# A nanobody against a UPF0033 domain-containing protein

The target was a UPF0033 domain-containing protein from Hyphomicrobiales.

Target sequence: MFGIIMNSHKIDVSGYNCPIPVLKIKKAVKTLKKGERLKIIATDPMIKIDLPTFCRESNCKLIYIKDTEESIFCEIQVL

Starting nanobody, numbered sequentially along the chain: QLQLQESGPGLVKPSETLSLTCTVSGGSIRSSHYAWSWIRQPPGKGLEWIGHIHANGFPYYNPSLENRVTISVDTSKNQFSLKLSSVTAADTAVYYCARISAGSSGYYYYDYRGQGTLVTVSS

Modelled complex:
Amino acid sequence: MFGIIMNSHKIDVSGYNCPIPVLKIKKAVKTLKKGERLKIIATDPMIKIDLPTFCRESNCKLIYIKDTEESIFCEIQVL
Amino acid sequence: QLQLQESGPGLVKPSETLSLTCTVSGGSIRSSHYAWSWIRQPPGKGLEWIGHIHANGFPYYNPSLENRVTISVDTSKNQFSLKLSSVTAADTAVYYCARISAGSSGYYYYDYRGQGTLVTVSS
């Protein structure tokens, strides 16, 4: 019995600083279909401003930003 | 403690360039946690985001203005600036500089804002 395995879209932009993380996220989003989600791992604190700015400009829904001591975890959805 | 102050001409002729400077005091513009923004409020209208810049010099612009706007930062002077080219009467507004801070759950907001400066575009 075979189940359908849904692909999880992920990008790791750790170690990169503004503007590189958002430029990479922009490129990754172009390969996604409407409704698909992208999980993001980042370390640049500017992503907490840059990602909401990108989502507003690019018709993406910001699902969450979770800032931890080591990394910043984000998820967005293509609308 | 932290203060932002706009400076520049209050009157600009049509087709010329509007130029403003924001001086930051009581804190450093060189932060990995904040961005520095220009916003404006035309008479009788709401606030409009013009753009913002990080201390590393990378800007973000409102798409409706991006062909006419340049935002720059001078970290040695603790300042950032706005140039808006080819102005018309529609660019008459109170202009504010502001600091962007991240809120919870992916929202950002202006936690400090200058007093504002009226720029009138008129012959």

All structures and binding effects described here were computed, not measured.

## The CDR2 and CDR3 contacts

The first candidate, Asn56Ser/Ile100Leu, was predicted to impair binding severely. In the starting binder, Asn56 in CDR2 hydrogen-bonded to the backbone of target Cys18, and Ile100 in CDR3 lay against target Ile49. The candidate could not be placed reliably on the target, so neither mutation could be singled out.

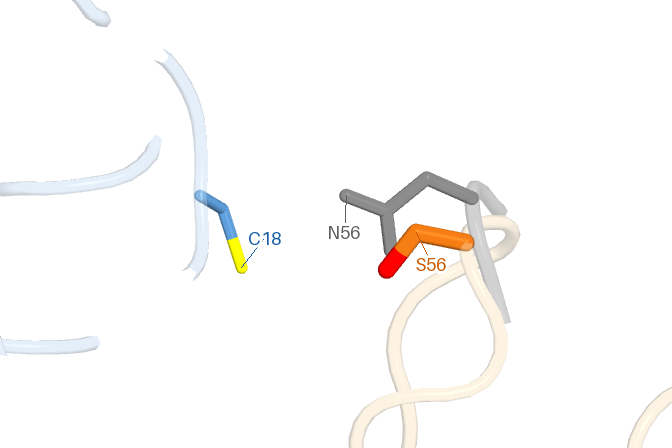
Asn56Ser near target Cys18, with the old side chain gray, the new one orange and the target's residues blue. Only one of the repeated predictions is pictured each time, with dashes for its possible hydrogen bonds; the text goes by what most predictions agree on, which may be fewer bonds.

With Asn56Ser/Tyr108Leu, predicted affinity rose, and this candidate became the incumbent, the design on which further mutations were made. Ser56 only grazed target Cys18. In CDR3, Leu108 kept the tyrosine's contacts with target Ile49 and Pro52, nonpolar partners that suit leucine, but gave up its hydrogen bond to target Arg56. A new backbone hydrogen bond between binder Ser32 and target Met46 may have offset the losses.

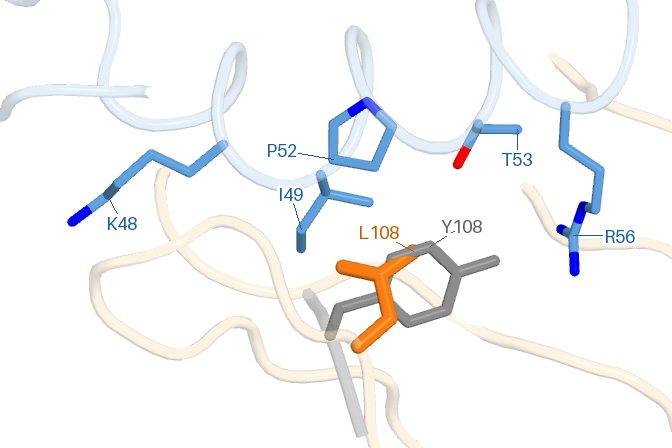
Tyr108Leu beside target Ile49, Pro52 and Arg56.

## The face over target Asp50 and Thr53

His52Ala/Tyr60Leu sent computed binding sharply down. Both original CDR2 rings rested on target Thr53, and Tyr60 also touched and hydrogen-bonded to target Asp50. No dependable binding mode emerged, plausibly because smaller aliphatic side chains could supply neither the flat surfaces nor the hydroxyl.

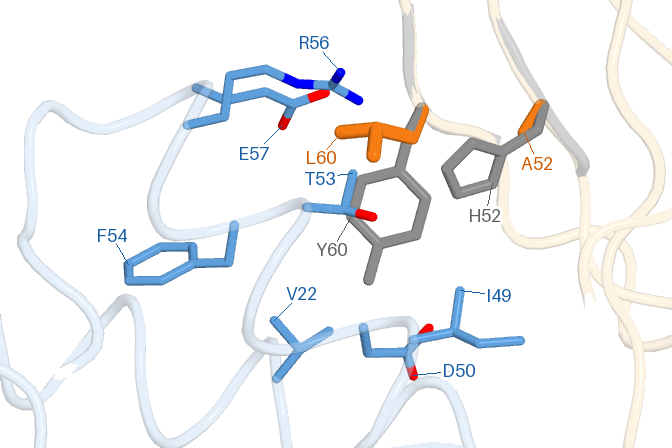
His52Ala/Tyr60Leu overlaid on the incumbent's pose, near target Asp50 and Thr53.

His54Tyr/Tyr60Ser underperformed badly in silico. In CDR2, His54 had fitted against target Cys18 and Met46 and, like Tyr60, hydrogen-bonded to target Asp50. The new contacts were uncertain, but enlarging one partner of that carboxylate while shortening the other may have disrupted the arrangement around it.

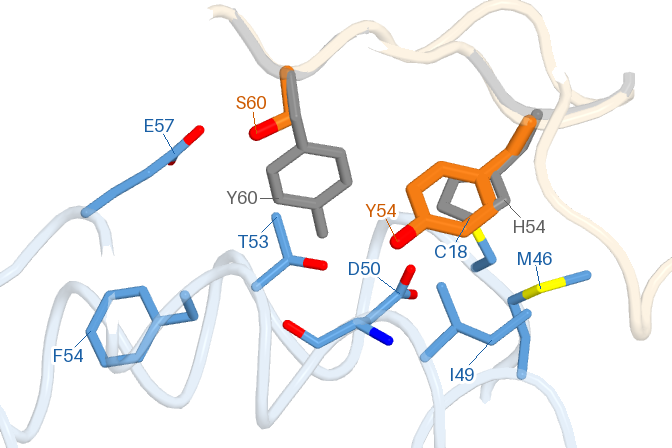
His54Tyr/Tyr60Ser overlaid on the incumbent's pose, with target Cys18, Met46, Asp50 and Thr53.

For Tyr60Arg/Leu108His, predicted affinity fell steeply. Arginine could in principle pair with target Asp50, but no credible complex supported that idea. The candidate lost the ring over target Thr53 and put a more polar residue where Leu108 had met target Ile49 and Pro52; either change could have been costly.

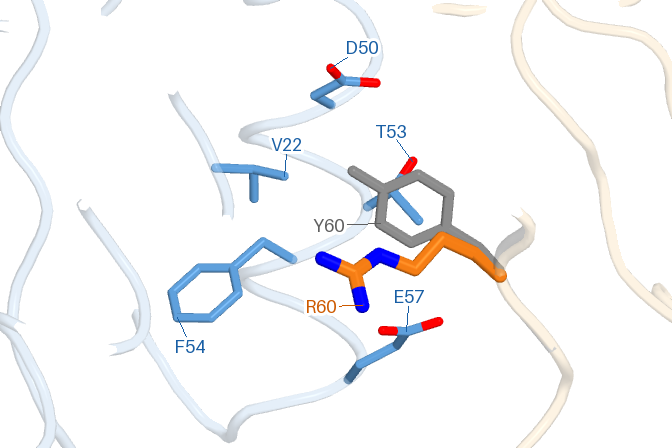
Tyr60Arg overlaid on the incumbent's pose, near target Asp50, Thr53 and Glu57.

## Along target Met46, Lys48 and Ile49

Tyr34Phe/Ile100Leu was predicted to improve binding and was carried forward. Phe34 in CDR1, like the tyrosine, only brushed target Met46 and Ile49, and Leu100 took over the isoleucine's contact with target Ile49, so the contacts did not explain the gain. The new incumbent contained both mutations of the first candidate, which suggested that their effect depended on the surrounding residues.

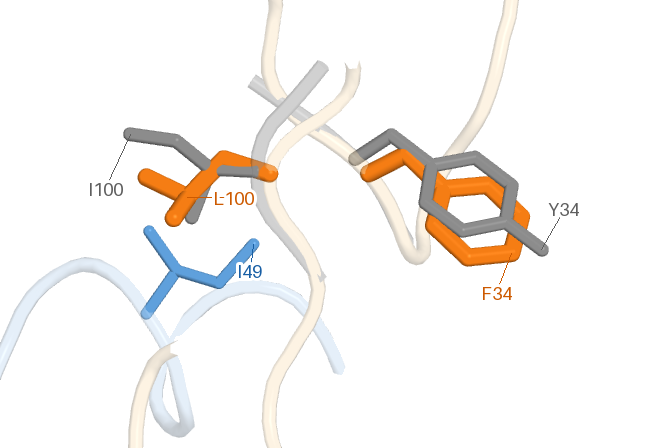
Tyr34Phe/Ile100Leu around target Ile49.

Ser32Gly/Ala102Ser was predicted to weaken binding greatly. Ser32 in CDR1 had made the backbone bond to target Met46, while Ala102 in CDR3 leaned on target Lys48. The candidate's placement was unresolved. Glycine may have loosened CDR1, or the serine hydroxyl may have suited the lysine contact less well than a plain methyl group.

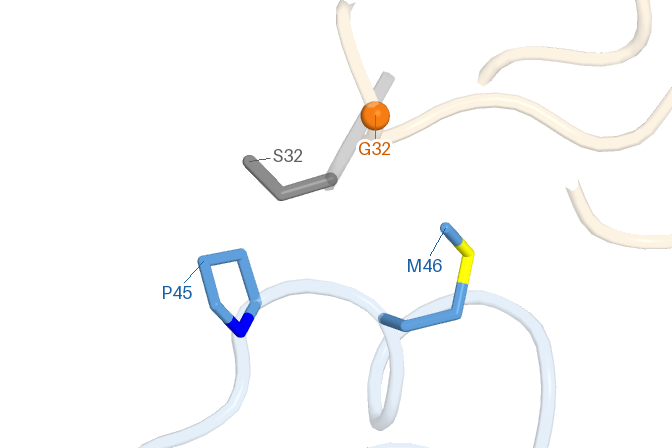
Ser32Gly overlaid on the incumbent's pose, beside target Pro45 and Met46.

With Ala102Val/Gly106Asp, computed binding went far down. Both CDR3 positions faced target Lys48, and Gly106 also skimmed target Pro52 and Ile65. Although an aspartate might have attracted the lysine, no reliable complex formed, possibly because this stretch of loop had little room for larger residues.

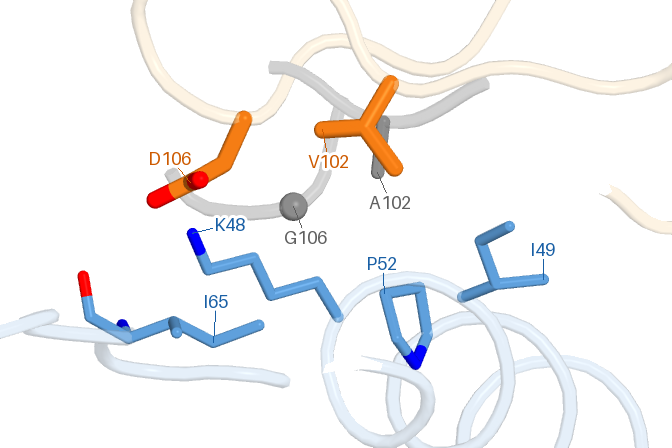
Ala102Val/Gly106Asp among target Lys48, Ile49, Pro52 and Ile65.

## The CDR2 aromatics and the CDR1 edge

Phe58Leu/Tyr60Arg underperformed the incumbent by a wide margin in silico. It removed the CDR2 rings that covered target Pro19 and Thr53, together with the hydroxyl bonded to target Asp50, and left the binding mode in doubt. Aromatic faces stack well on proline, so the loss of Phe58 may have mattered alongside that of Tyr60.

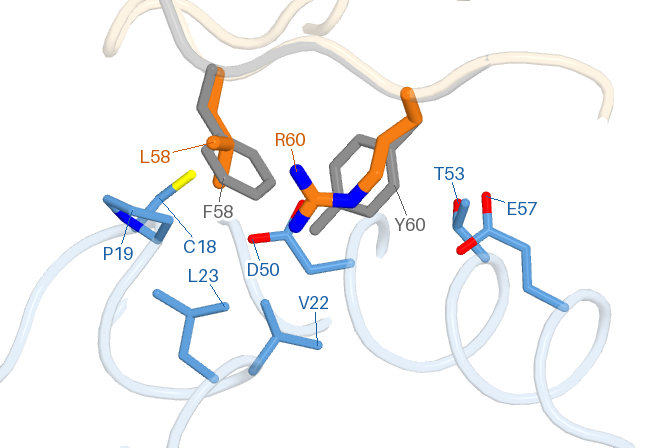
Phe58Leu/Tyr60Arg overlaid on the incumbent's pose, with target Pro19, Asp50 and Thr53.

Ser32Phe/Tyr60Phe brought a large fall in predicted affinity. Phe60 still lay against target Asp50 and Thr53 but had no hydroxyl to offer the carboxylate. Phe32 made only glancing contact with target Pro45 and Met46, and its backbone bond was gone. Either missing hydrogen bond could have contributed.

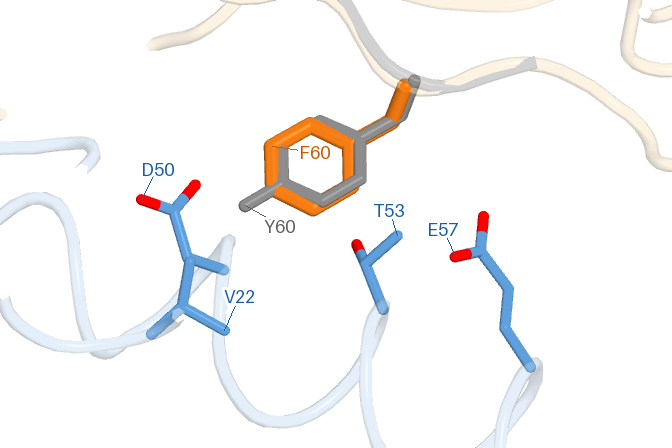
Tyr60Phe against target Asp50 and Thr53.

His33Gln/Ser56Asp was predicted to impair binding heavily. His33 in CDR1 had rested on target Pro45, whereas Ser56 hardly reached target Cys18. With no trustworthy structure, the cause remained open: glutamine lacked a ring to lay on the proline, and aspartate added a charge that is costly to bury.

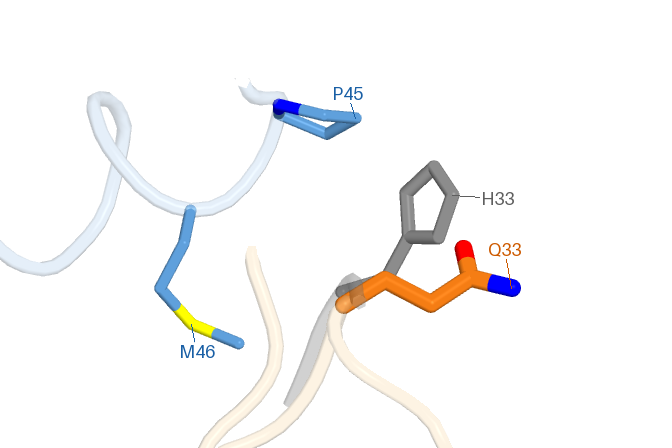
His33Gln overlaid on the incumbent's pose, next to target Pro45 and Met46.

After Ser32Thr/Gly106Pro, computed binding went down markedly. Pro106 gained a contact with target Leu62, and binder Phe58 reached target Leu23. Thr32, however, only skirted target Asp44, Pro45 and Met46, without the backbone bond. Branched threonine and rigid proline both restrict backbone shape, which may have outweighed the added nonpolar contact.

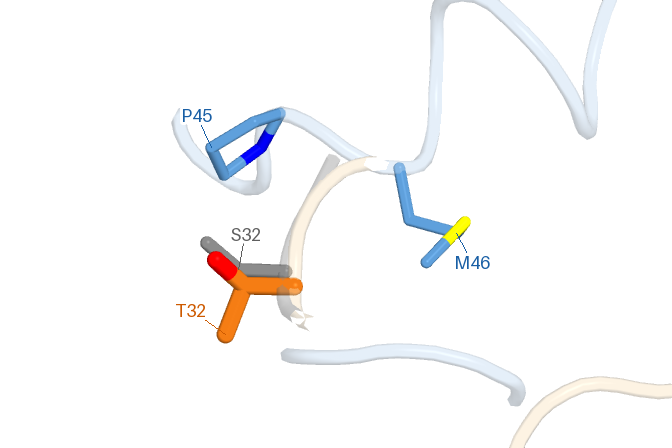
Ser32Thr beside target Pro45 and Met46.

Ser32Asn/Gly103Ser was predicted to strengthen binding and became the incumbent. Asn32 preserved the backbone bond to target Met46 and also settled against target Pro45, while binder Phe58 extended to target Leu23. Ser103 in CDR3, like the glycine, scarcely met target Lys48. The gain plausibly came from adding contact while keeping the bond, though neither mutation was tested alone.

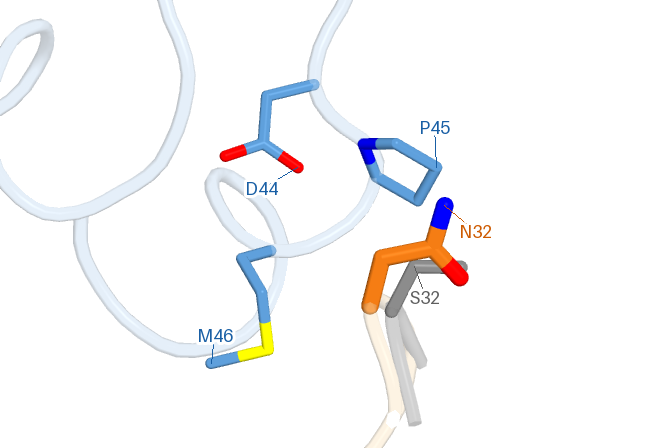
Ser32Asn with target Asp44, Pro45 and Met46.

Asn32Tyr/Ser101Trp made predicted affinity fall sharply. Tyr32 lost the backbone bond to target Met46 and most of the contact with target Pro45. In CDR3, Trp101 found no stable partner where serine had grazed target Ile49. Binder Phe58 exchanged target Leu23 for Cys18, and binder Trp49 and Pro63 met target Thr53 and Glu57, respectively, suggesting that the added bulk had shifted the whole nanobody.

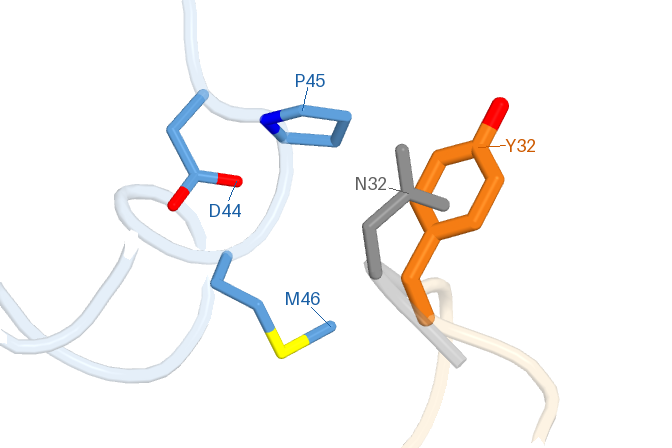
Asn32Tyr near target Asp44, Pro45 and Met46.

Phe58Trp/Ser103Gly underperformed in silico. The larger Trp58 retained target Pro19 and Leu23 and added target Cys18, while the restored Gly103 stayed at the fringe of target Lys48. These contacts did not account for the decline.

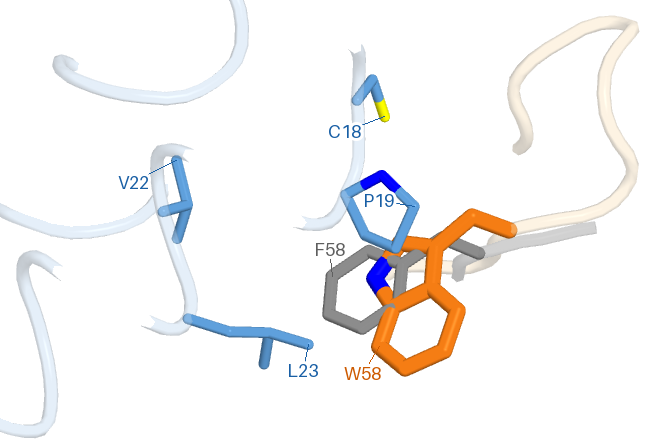
Phe58Trp against target Cys18, Pro19 and Leu23.

Asn32Phe/Ser105Thr was predicted to weaken binding. Thr105 in CDR3 remained as marginal to target Leu62 and Ile65 as serine had been. Phe32 lost the bond to target Met46 and the close fit on target Pro45, and binder Phe58 left target Leu23. An aromatic residue at position 32 again seemed to keep the two backbones from pairing.

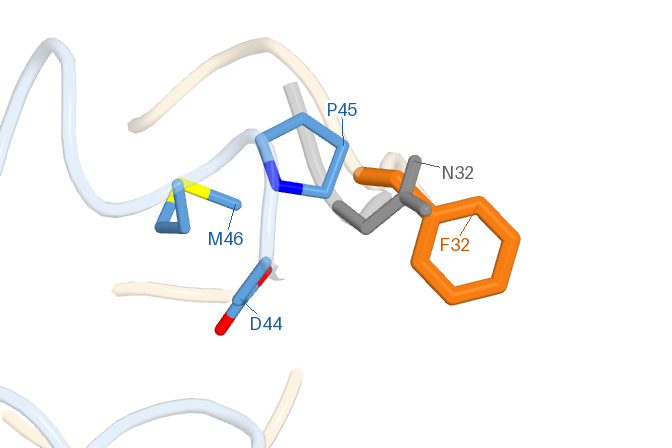
Asn32Phe beside target Asp44, Pro45 and Met46.

## The loops flanking target Pro45 and Lys48

With Phe34Asp/Ser104Lys, computed binding went steeply down. Phe34 had only light contact with target Met46 and Ile49, as did Ser104 in CDR3 with target Lys48, Ile65 and Asp67. No convincing complex was obtained. Aspartate may have removed aromatic support for CDR1, or the new lysine may have been repelled by target Lys48.

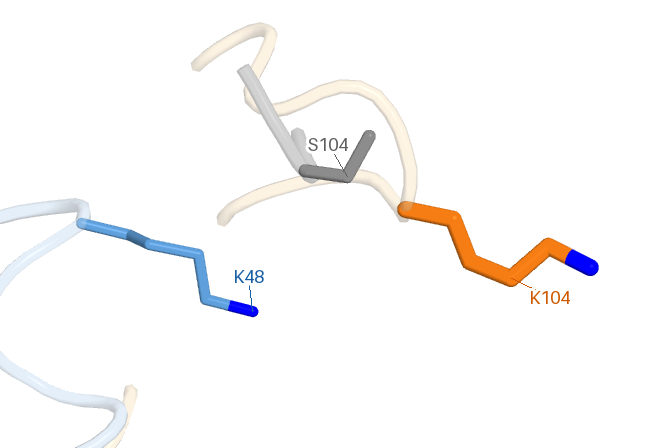
Ser104Lys overlaid on the incumbent's pose, near target Lys48.

His33Asn/His54Tyr was predicted to impair binding severely. In the incumbent, His33 sat on target Pro45 and His54 against target Cys18 and Met46. The candidate's geometry was uncertain, but the result agreed with earlier losses involving these positions, hinting that compact imidazole rings fitted both sites.

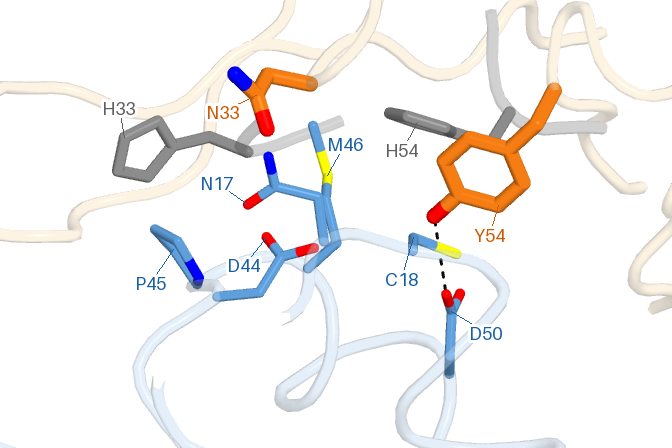
His33Asn/His54Tyr with target Cys18, Pro45, Met46 and Asp50.

For Ala102Gln/Gly106Glu, predicted affinity fell far below the incumbent's. Long polar side chains replaced the alanine against target Lys48 and the glycine near target Pro52 and Ile65, and the nanobody had no well-defined placement. Crowding was a plausible cause, and once more an acidic residue near the lysine did not rescue the candidate.

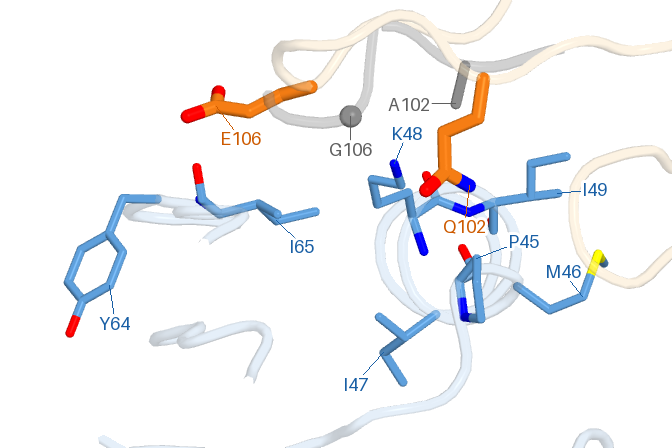
Ala102Gln/Gly106Glu overlaid on the incumbent's pose, near target Lys48, Ile49 and Ile65.

## The whole interface

The best design was the incumbent established by Ser32Asn/Gly103Ser. It carried Ser32Asn/Tyr34Phe/Asn56Ser/Ile100Leu/Gly103Ser/Tyr108Leu, far outperformed the starting nanobody in silico, and had a confidently predicted interface.

Final sequence: QLQLQESGPGLVKPSETLSLTCTVSGGSIRSNHFAWSWIRQPPGKGLEWIGHIHASGFPYYNPSLENRVTISVDTSKNQFSLKLSSVTAADTAVYYCARLSASSSGYLYYDYRGQGTLVTVSS

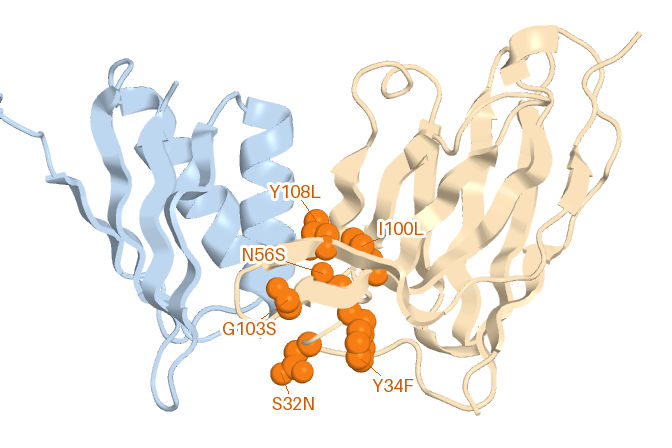
The final complex, with the target pale blue, the binder pale orange and the side chains that differ from the start as orange spheres.

The predictions favored a binder whose CDR1 backbone paired with target Met46. Serine or asparagine at position 32 allowed this, and Asn32 joined His33 against target Pro45. In CDR2 they favored rings: His52 on target Thr53, His54 on target Cys18 and Met46, Phe58 on target Pro19 and Leu23, and Tyr60 with its hydroxyl bonded to target Asp50. Modest nonpolar side chains completed the interface, with Ala35 on target Ile49, Ala102 on target Lys48, and Leu108 across target Ile49 and Pro52.

The predictions disfavored candidates that put glycine, threonine or an aromatic residue at binder position 32, replaced His33 or the CDR2 rings, enlarged Ala102 or Gly106, or introduced charged side chains. Because mutations came in pairs, these were trends rather than isolated effects. Overall, extra contact accompanied better predicted binding only when the backbone bond to target Met46 and the CDR2 rings were kept.